# Shaping a minibinder against a Clostridium GAF domain-containing protein

The target is a GAF domain-containing protein from Clostridium, possibly a single domain of it: MKVFNDLREKLKEIIEIDELAYLTVKDEAEAFAFYKADTELFSLEDWQKFHKVEYPTIIKNIPVLVDLVSNKRYVAVEDVFKLNPPQKEFQVLNIHSIYLLPVIDDDKVVGFVDIAYIGKHYKIDKETLDKIQEIINGCKDEIIKTVKMYNN

The starting design is a 71-residue minibinder: SEEIEELEEELRILADILYKLNKLRNALLRIAKKSGNSEEVKEAIKIVDELAEEVWEEFLKVWAKIKKLKQ

Co-folded model of the target and the binder:
Amino acid sequence: MKVFNDLREKLKEIIEIDELAYLTVKDEAEAFAFYKADTELFSLEDWQKFHKVEYPTIIKNIPVLVDLVSNKRYVAVEDVFKLNPPQKEFQVLNIHSIYLLPVIDDDKVVGFVDIAYIGKHYKIDKETLDKIQEIINGCKDEIIKTVKMYNN
Amino acid sequence: SEEIEELEEELRILADILYKLNKLRNALLRIAKKSGNSEEVKEAIKIVDELAEEVWEEFLKVWAKIKKLKQ
Repeated sequence: MKVFNDLREKLKEIIEIDELAYLTVKDEAEAFAFYKADTELFSLEDWQKFHKVEYPTIIKNIPVLVDLVSNKRYVAVEDVFKLNPPQKEFQVLNIHSIYLLPVIDDDKVVGFVDIAYIGKHYKIDKETLDKIQEIINGCKDEIIKTVKMYNN
Repeated sequence: SEEIEELEEELRILADILYKLNKLRNALLRIAKKSGNSEEVKEAIKIVDELAEEVWEEFLKVWAKIKKLKQ
């Protein structure tokens, strides 16, 4: 899990971080909570239970994830209240802004970084999102290796 | 417009209620884990889930109204 802790600390140099998570993607169809830093708002255990029991992450049912997987580009949601259609889980979790950045291997989305802002809106412009994506891409091999080692 | 602003405030209120219902649900699950899963706790969780669904349905109605007004 060191790669994700290091990623979180590196990103804190250029943006505010409330919640940062990593989800693995299977067959571009389903996502699984793999990493989240423990915060006062969410522990990793609470996050995994939320996505296992209450809000299973079936990509075809989640428009922002369909967009992410289909276009293989980050999805920026500065204001979740403007989503069409709205996403229930964002309201339930008090998320106001959220940014989804893919990890692509062999032309497929194999996972994504989830940067969420709880109870506040936070704007990340395109230039900064491009930099964040570059940082994530630089960690790609280590991320994939870590996921494989943990799942074995 | 004043109507749109009122509806947007209503959306924020409904979202806050959904958030608070989720926090209450999580607290009930922790109680069930620590003290046994009594029928009273199970019924309380069921009521929370029913309320959350009703609030979500109202959220979608308000959202659709805002969307129509902005067209």

The binder lays two helices across the site. On the target, one side of the site includes the charged Glu45, Asp46, Lys49 and Glu54. The other runs through helix and loop from Phe81 to Asn94, mixing nonpolar residues such as Pro86 and Val92 with polar ones such as Lys88 and Gln91.

All structures and binding effects here come from computation rather than measurement. Each trial modifies the best design so far, and its replacements are carried forward only if predicted binding improves. From here on, target residues are labelled as such; all others belong to the binder.

## Trial 1: Leu29Trp

Leu29, in helix 1, only grazes target Lys49. After Leu29Trp, the binder is predicted to hold the target about as tightly as the starting design does. The larger ring rests against target Lys49, but the contact brings no evident benefit, and leucine stays.

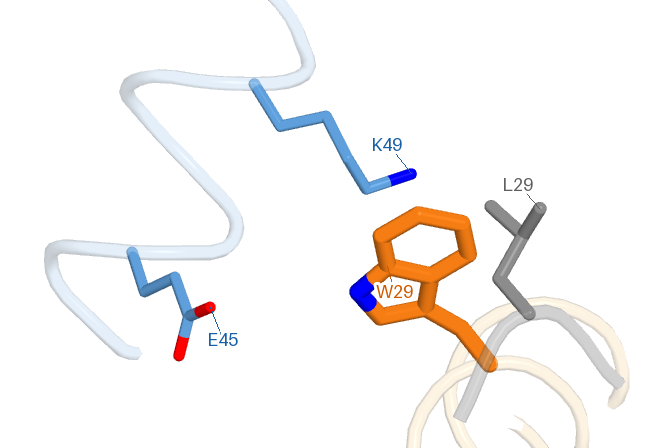
Leu29Trp near target Glu45 and Lys49, with the old side chain gray, the new one orange and target residues blue. The close-ups each come from a single predicted structure, whose polar contacts are dashed; the text follows the consensus of the predictions, so the two can differ.

## Trial 2: Tyr19Lys and Phe59Val

Tyr19, in helix 1, lies against target Leu93 and Asn94; Phe59, in helix 2, meets target Phe81, Pro86 and Gln91. Predicted binding with Tyr19Lys and Phe59Val worsens sharply, and the binder cannot be placed reliably. Removing both aromatic rings probably costs packing, though their effects cannot be separated.

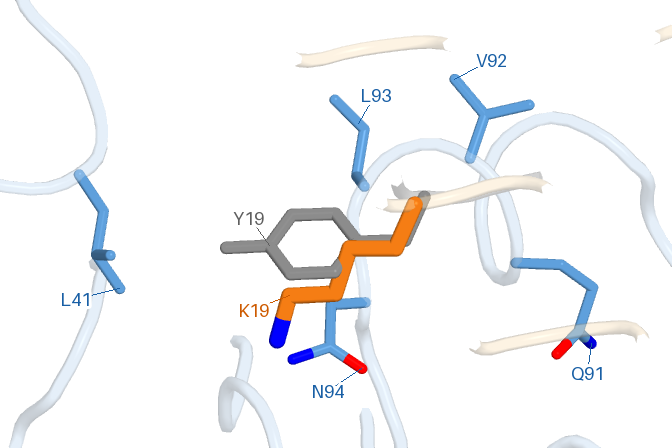
Tyr19Lys, overlaid on the earlier pose, near target Leu93 and Asn94.

## Trial 3: Trp56Tyr

Trp56, in helix 2, covers target Pro86 and Lys88. The Trp56Tyr variant is computed to bind far less strongly than the best design so far. Tyrosine still touches target Lys88 and hydrogen-bonds to its backbone, but loses target Pro86. The hydrogen bond apparently cannot make up for tryptophan's broader surface.

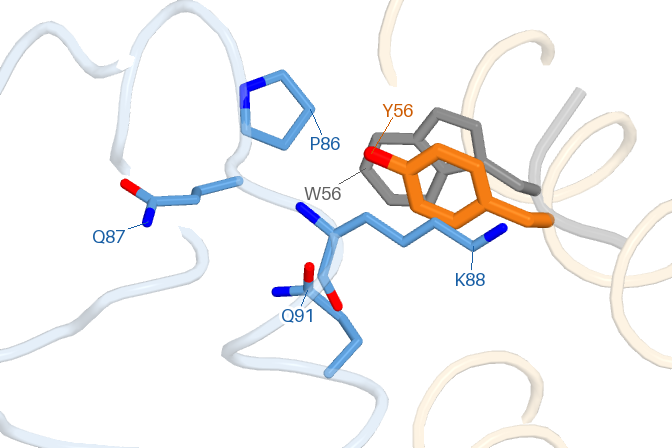
Trp56Tyr beside target Pro86, Gln87, Lys88 and Gln91.

## Trial 4: Arg25Leu

Arg25, in helix 1, forms a salt bridge with target Glu54. Variant Arg25Leu is modelled as a weaker binder. Leucine finds no lasting partner, and the binder shifts: Leu18 meets target Val92, Leu29 meets target Phe50, and Lys33 pairs with target Asp46. The long, positive arginine may help set the binder's position.

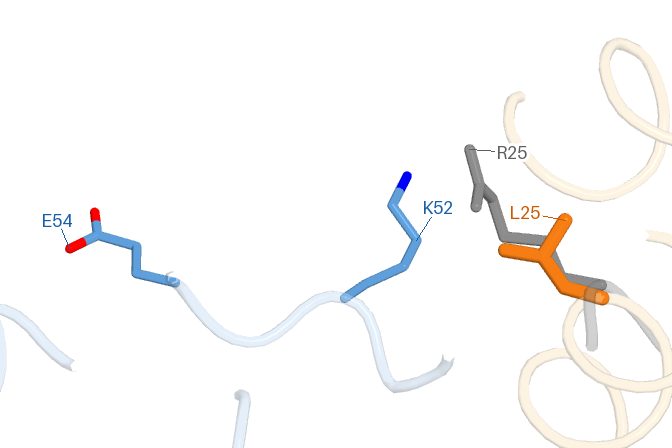
Arg25Leu with target Lys52 and Glu54.

## Trial 5: Trp56Asp

Consider Trp56Asp, which exchanges the ring over target Pro86 and Lys88 for a short acid. It is predicted to worsen binding greatly, and no dependable bound arrangement emerges. Although aspartate could in principle pair with lysine, this result and the tyrosine result both suggest that the position needs a large packing surface.

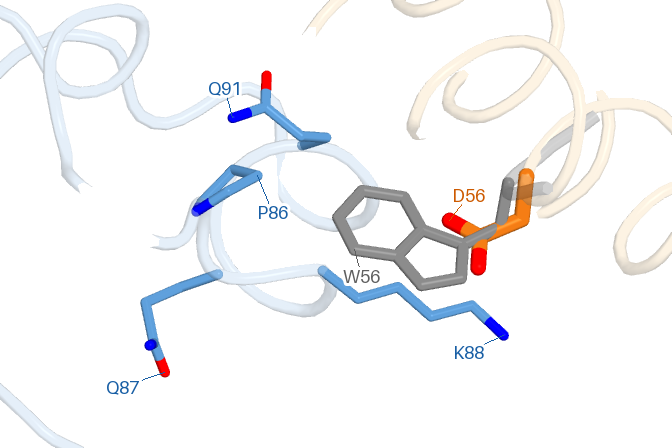
Trp56Asp, overlaid on the earlier pose, beside target Pro86 and Lys88.

## Trial 6: Lys67Gln

Lys67, late in helix 2, hydrogen-bonds to target Asn84. After Lys67Gln, the binder is expected to hold on about as tightly as before, so lysine stays. Glutamine only brushes target Asn84, suggesting that the hydrogen bond contributes little. The salt bridge from Arg25 to target Glu54 also disappears, so that bridge alone may not explain the cost of Arg25Leu.

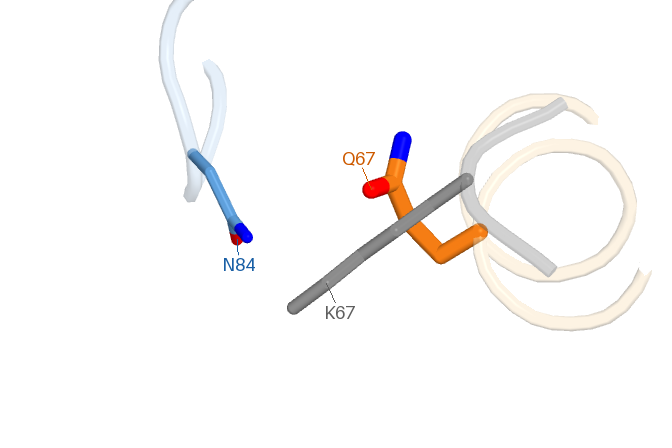
Lys67Gln next to target Asn84.

## Trial 7: Tyr19Val and Asp49Arg

Tyr19 touches target Leu93 and Asn94, while Asp49, in helix 2, sits near the likewise negative target Glu54. Predicted binding with Tyr19Val and Asp49Arg improves, and both are carried forward.

Arg49 forms a salt bridge with target Glu54, plausibly turning repulsion into attraction. Val19 keeps contact only with target Asn94, and target Gln91 now meets Trp56 while losing Ala15. This trial alone cannot divide the credit.

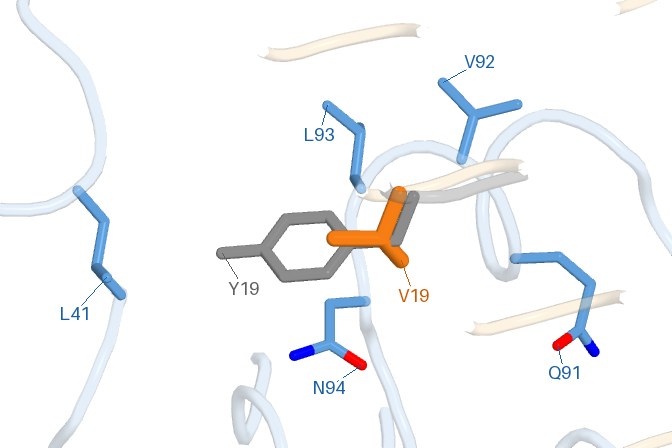
Tyr19Val among target Gln91, Val92, Leu93 and Asn94.

## Trial 8: Arg25Glu

Arg25 lies along target Glu54 and pairs with its charge. The Arg25Glu variant is predicted to bind far less strongly than the best design so far, and its placement is uncertain. The likely cause is that an acid now faces another acid.

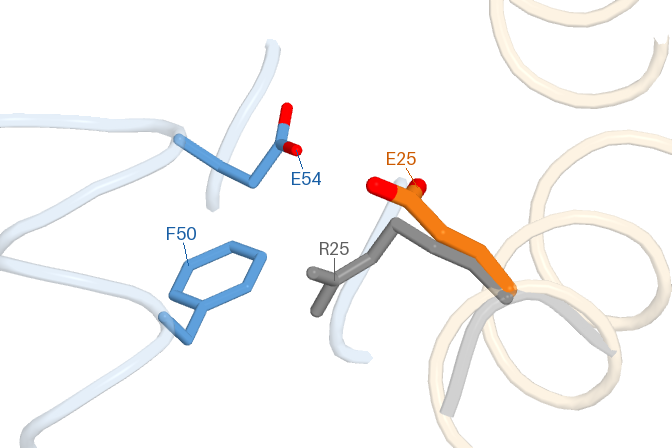
Arg25Glu, overlaid on the earlier pose, near target Phe50 and Glu54.

## Trial 9: Asn22Trp

Asn22, in helix 1, rests on target Val92. Variant Asn22Trp behaves in the prediction as a poorer binder. Tryptophan keeps that contact and also reaches target Phe50 and Tyr55, so the contacts do not explain the loss. Touching more of the target need not mean fitting it better.

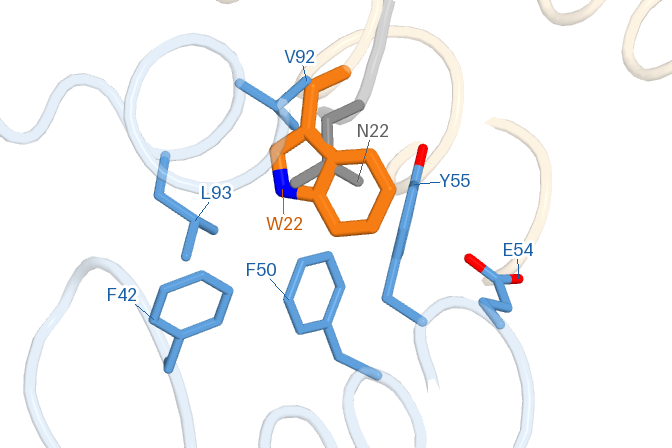
Asn22Trp with target Phe50, Tyr55 and Val92.

## Trial 10: Val19Tyr

Consider Val19Tyr, which restores the original residue beside target Asn94 while keeping Arg49. It worsens computed binding, even though tyrosine regains target Leu93 and Phe59 touches target Phe81. This reversal isolates position 19: valine itself helps in this background, perhaps because a compact side chain lets the helix settle better.

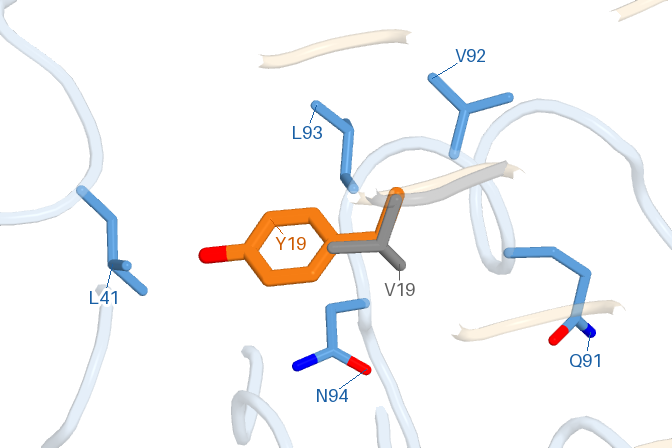
Val19Tyr near target Val92, Leu93 and Asn94.

## Trial 11: Arg25Met, Lys33Leu, Arg49Glu and Glu53Asp

All these positions form salt bridges: Arg25 and Arg49 with target Glu54, Lys33 in helix 1 with target Glu45, and Glu53 in helix 2 with target Lys88. After the four replacements, the binder is predicted to hold on more loosely.

Met25 meets target His51, Leu33 meets target Phe42, and Glu49 lies against target Lys52. Asp53 pairs with target Lys52 and Lys88, while Leu29 and Arg30 gain packing. These contacts seemingly fail to replace the bridges to the target's glutamates, though no single replacement can be blamed.

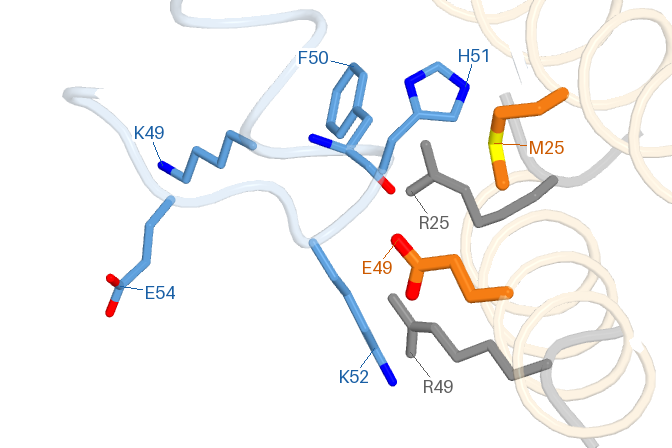
Arg25Met and Arg49Glu with target His51, Lys52 and Glu54.

## Trial 12: Arg49Trp

Here only Arg49, a partner of target Glu54, changes. Modelled binding with Arg49Trp worsens. Tryptophan leans on target Tyr55 but cannot form a salt bridge. Together with the aspartate and glutamate variants, this suggests that position 49 is best served by a positive charge.

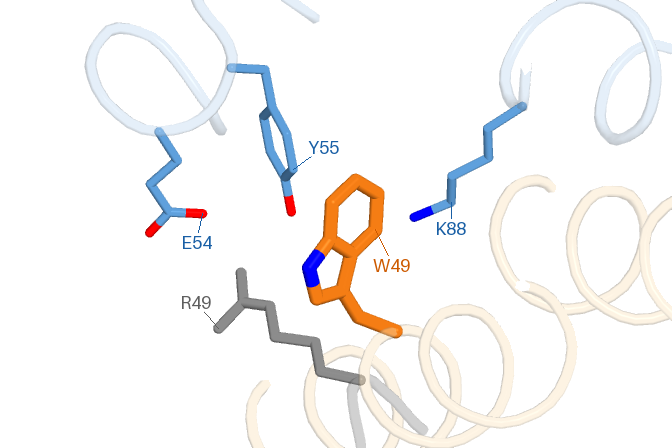
Arg49Trp beside target Glu54, Tyr55 and Lys88.

## Trial 13: Leu18Gln and Val19Leu

Leu18, in helix 1, lightly touches target Gln91 and Val92, and Val19 sits against target Asn94. The variant with Leu18Gln and Val19Leu is computed to bind much less strongly, with no trustworthy placement. A polar residue at 18 may disturb nonpolar packing, or leucine may crowd position 19; the trial cannot distinguish these possibilities.

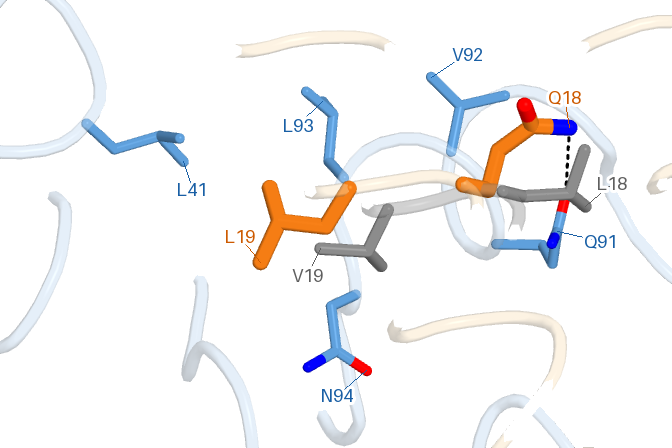
Val19Leu and Leu18Gln near target Gln91, Val92 and Asn94.

## Trial 14: Val19Gln

Val19Gln puts a longer, polar side chain where valine meets target Asn94. The variant is modelled as a weaker binder. Glutamine hydrogen-bonds to target Asn94 and the backbone of target Gln91, and touches target Val92, but Ala15 loses target Phe81. As with tyrosine, extra size here may compromise the fit of the helix.

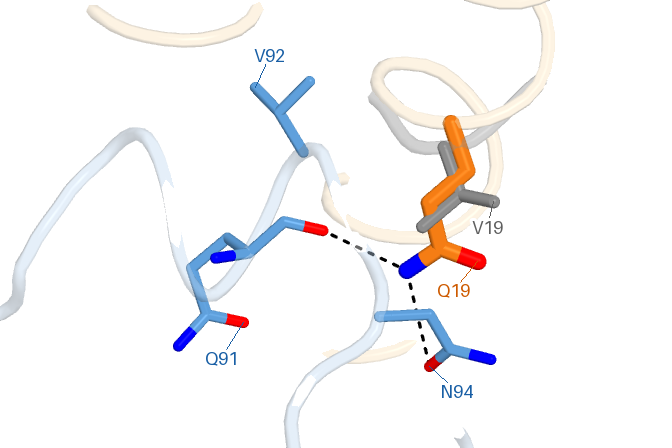
Val19Gln with target Gln91, Val92 and Asn94.

## Trial 15: Arg25Lys, Phe59Leu, Trp63Gln and Lys67His

Arg25 pairs with target Glu54. Along helix 2, Phe59 touches target Pro86 and Gln91, Trp63 covers target Asn84, Pro85 and Pro86, and Lys67 hydrogen-bonds to target Asn84. Consider replacing all four, which is predicted to weaken binding severely. No reliable complex emerges. Losing aromatic rings around target Pro86 is a plausible cause, but the other changes may contribute.

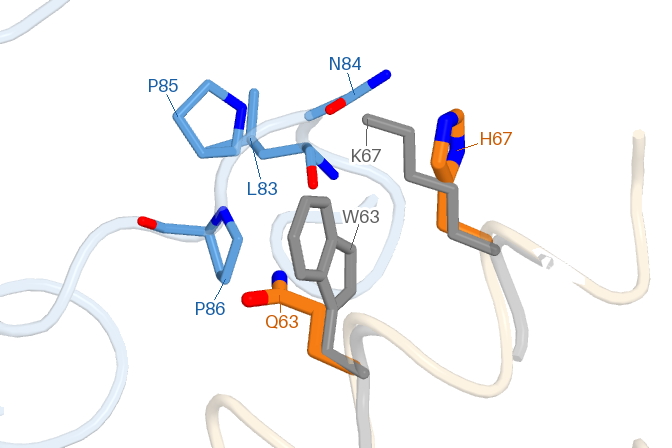
Trp63Gln and Lys67His, overlaid on the earlier pose, by target Leu83, Asn84, Pro85 and Pro86.

## Trial 16: Leu29Trp

In the best design so far, Leu29 has no persistent contact with the target. After Leu29Trp, the binder is predicted to hold on more tightly, and the replacement is kept. Tryptophan lies against target Lys49 and Glu54, and Asn26 gains contact with target Asp46.

The same replacement made no clear difference in trial 1, before Val19 and Arg49 were present. Those changes may position the ring to reach target Glu54 as well. Even charged side chains offer carbon stems for a ring to rest on.

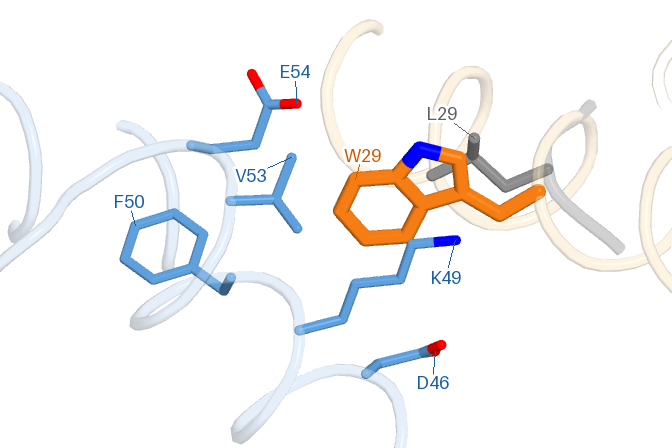
Leu29Trp among target Asp46, Lys49 and Glu54.

## Trial 17: Asn26Phe, Asn37Gly, Glu53Asp and Trp63His

Asn26, in helix 1, touches target Asp46, while the loop residue Asn37 has no regular target partner. Glu53 pairs with target Lys88, and Trp63 covers target Asn84 through Pro86. Predicted binding with these four replacements worsens.

Phe26 meets target Phe42, Asp46 and Phe50, Gly37 remains unengaged, and Asp53 keeps the salt bridge. His63 touches target Asn84 and Pro86 and hydrogen-bonds to the backbone of target Leu83. These contacts offer no clear explanation for the decline.

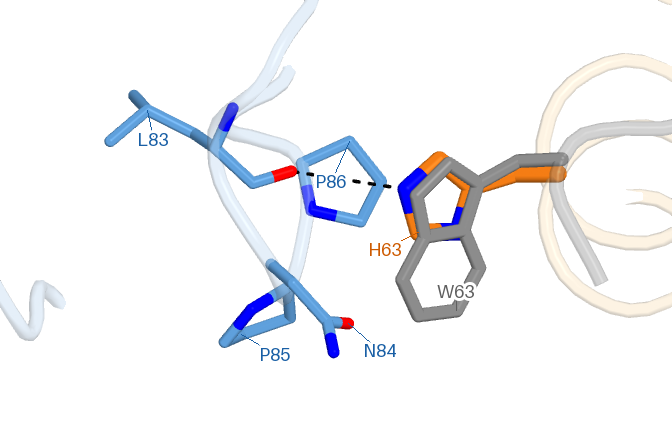
Trp63His with target Leu83, Asn84, Pro85 and Pro86.

## Trial 18: Arg12Tyr, Ala52Thr, Trp63His and Lys70Glu

Arg12, in helix 1, rests on target Phe81, and Trp63 spans target Asn84 through Pro86. Ala52 and Lys70, in helix 2, make no sustained target contact. The variant with all four replacements is computed to bind more strongly than the best design so far, and all are kept.

Tyr12 lies against target Phe81, Thr52 skims target Tyr55 and Lys88, and His63 again bonds to the backbone of target Leu83. Glu70 and the unchanged Glu8 form salt bridges with target Lys82. Asn22 and Lys67 gain hydrogen bonds to the target backbone at Val92 and Lys82, respectively.

Charge pairing around target Lys82 and aromatic packing at target Phe81 are plausible contributors, but neither is isolated. His63 appears in both a loss and a gain, so its own effect remains unknown.

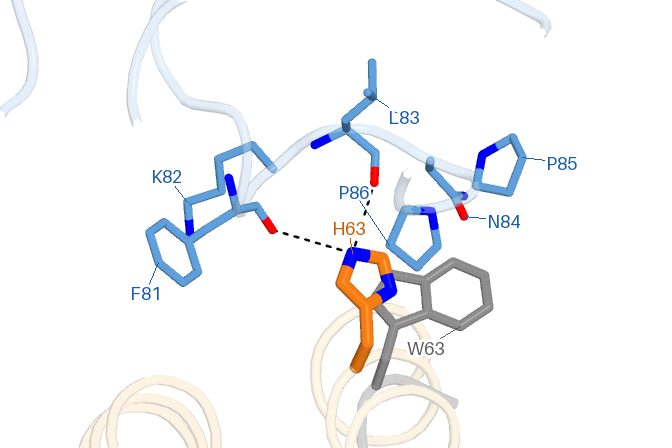
Trp63His beside the target stretch from Phe81 to Pro86.

## The resulting design

The best design overall comes from trial 18: SEEIEELEEELYILADILVKLNKLRNALWRIAKKSGNSEEVKEAIKIVRELTEEVWEEFLKVHAKIKKLEQ

It carries Arg12Tyr, Tyr19Val, Leu29Trp, Asp49Arg, Ala52Thr, Trp63His and Lys70Glu. Its predicted binding is far better than that of the starting design, and its interface is modelled with confidence.

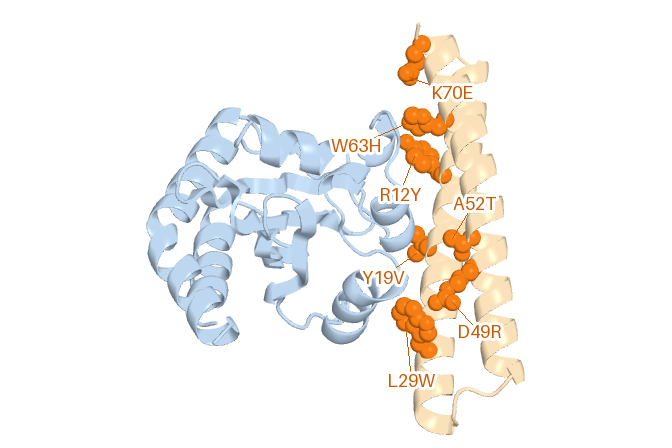
The final complex, with the target pale blue, the binder pale orange and side chains that differ from the start as orange spheres.

## What this target wants from a binder

The predictions favor broad aromatic packing around target Pro86, Lys88 and Gln91. Trp56 has the clearest support, since both tyrosine and aspartate fare much worse. Phe59, Leu60 and a ring at 63 extend this surface, although none was tested alone.

They also favor positive side chains facing target Glu54, namely Arg25 and Arg49, with Trp29 alongside once Val19 and Arg49 are present. Position 19 does best with compact valine, and position 22 prefers asparagine to tryptophan.

Elsewhere, the favored design sets Tyr12 and Ala15 against target Phe81 and matches charges: Arg30 with target Asp46, Lys33 with target Glu45, Glu53 with target Lys88, and Glu8 and Glu70 with target Lys82. Their individual contributions are untested.

The predictions argue against acids facing target Glu54, nonpolar replacements for Arg25 or Arg49, smaller side chains at 56, and added bulk at 19 or 22, even where that bulk creates new contacts.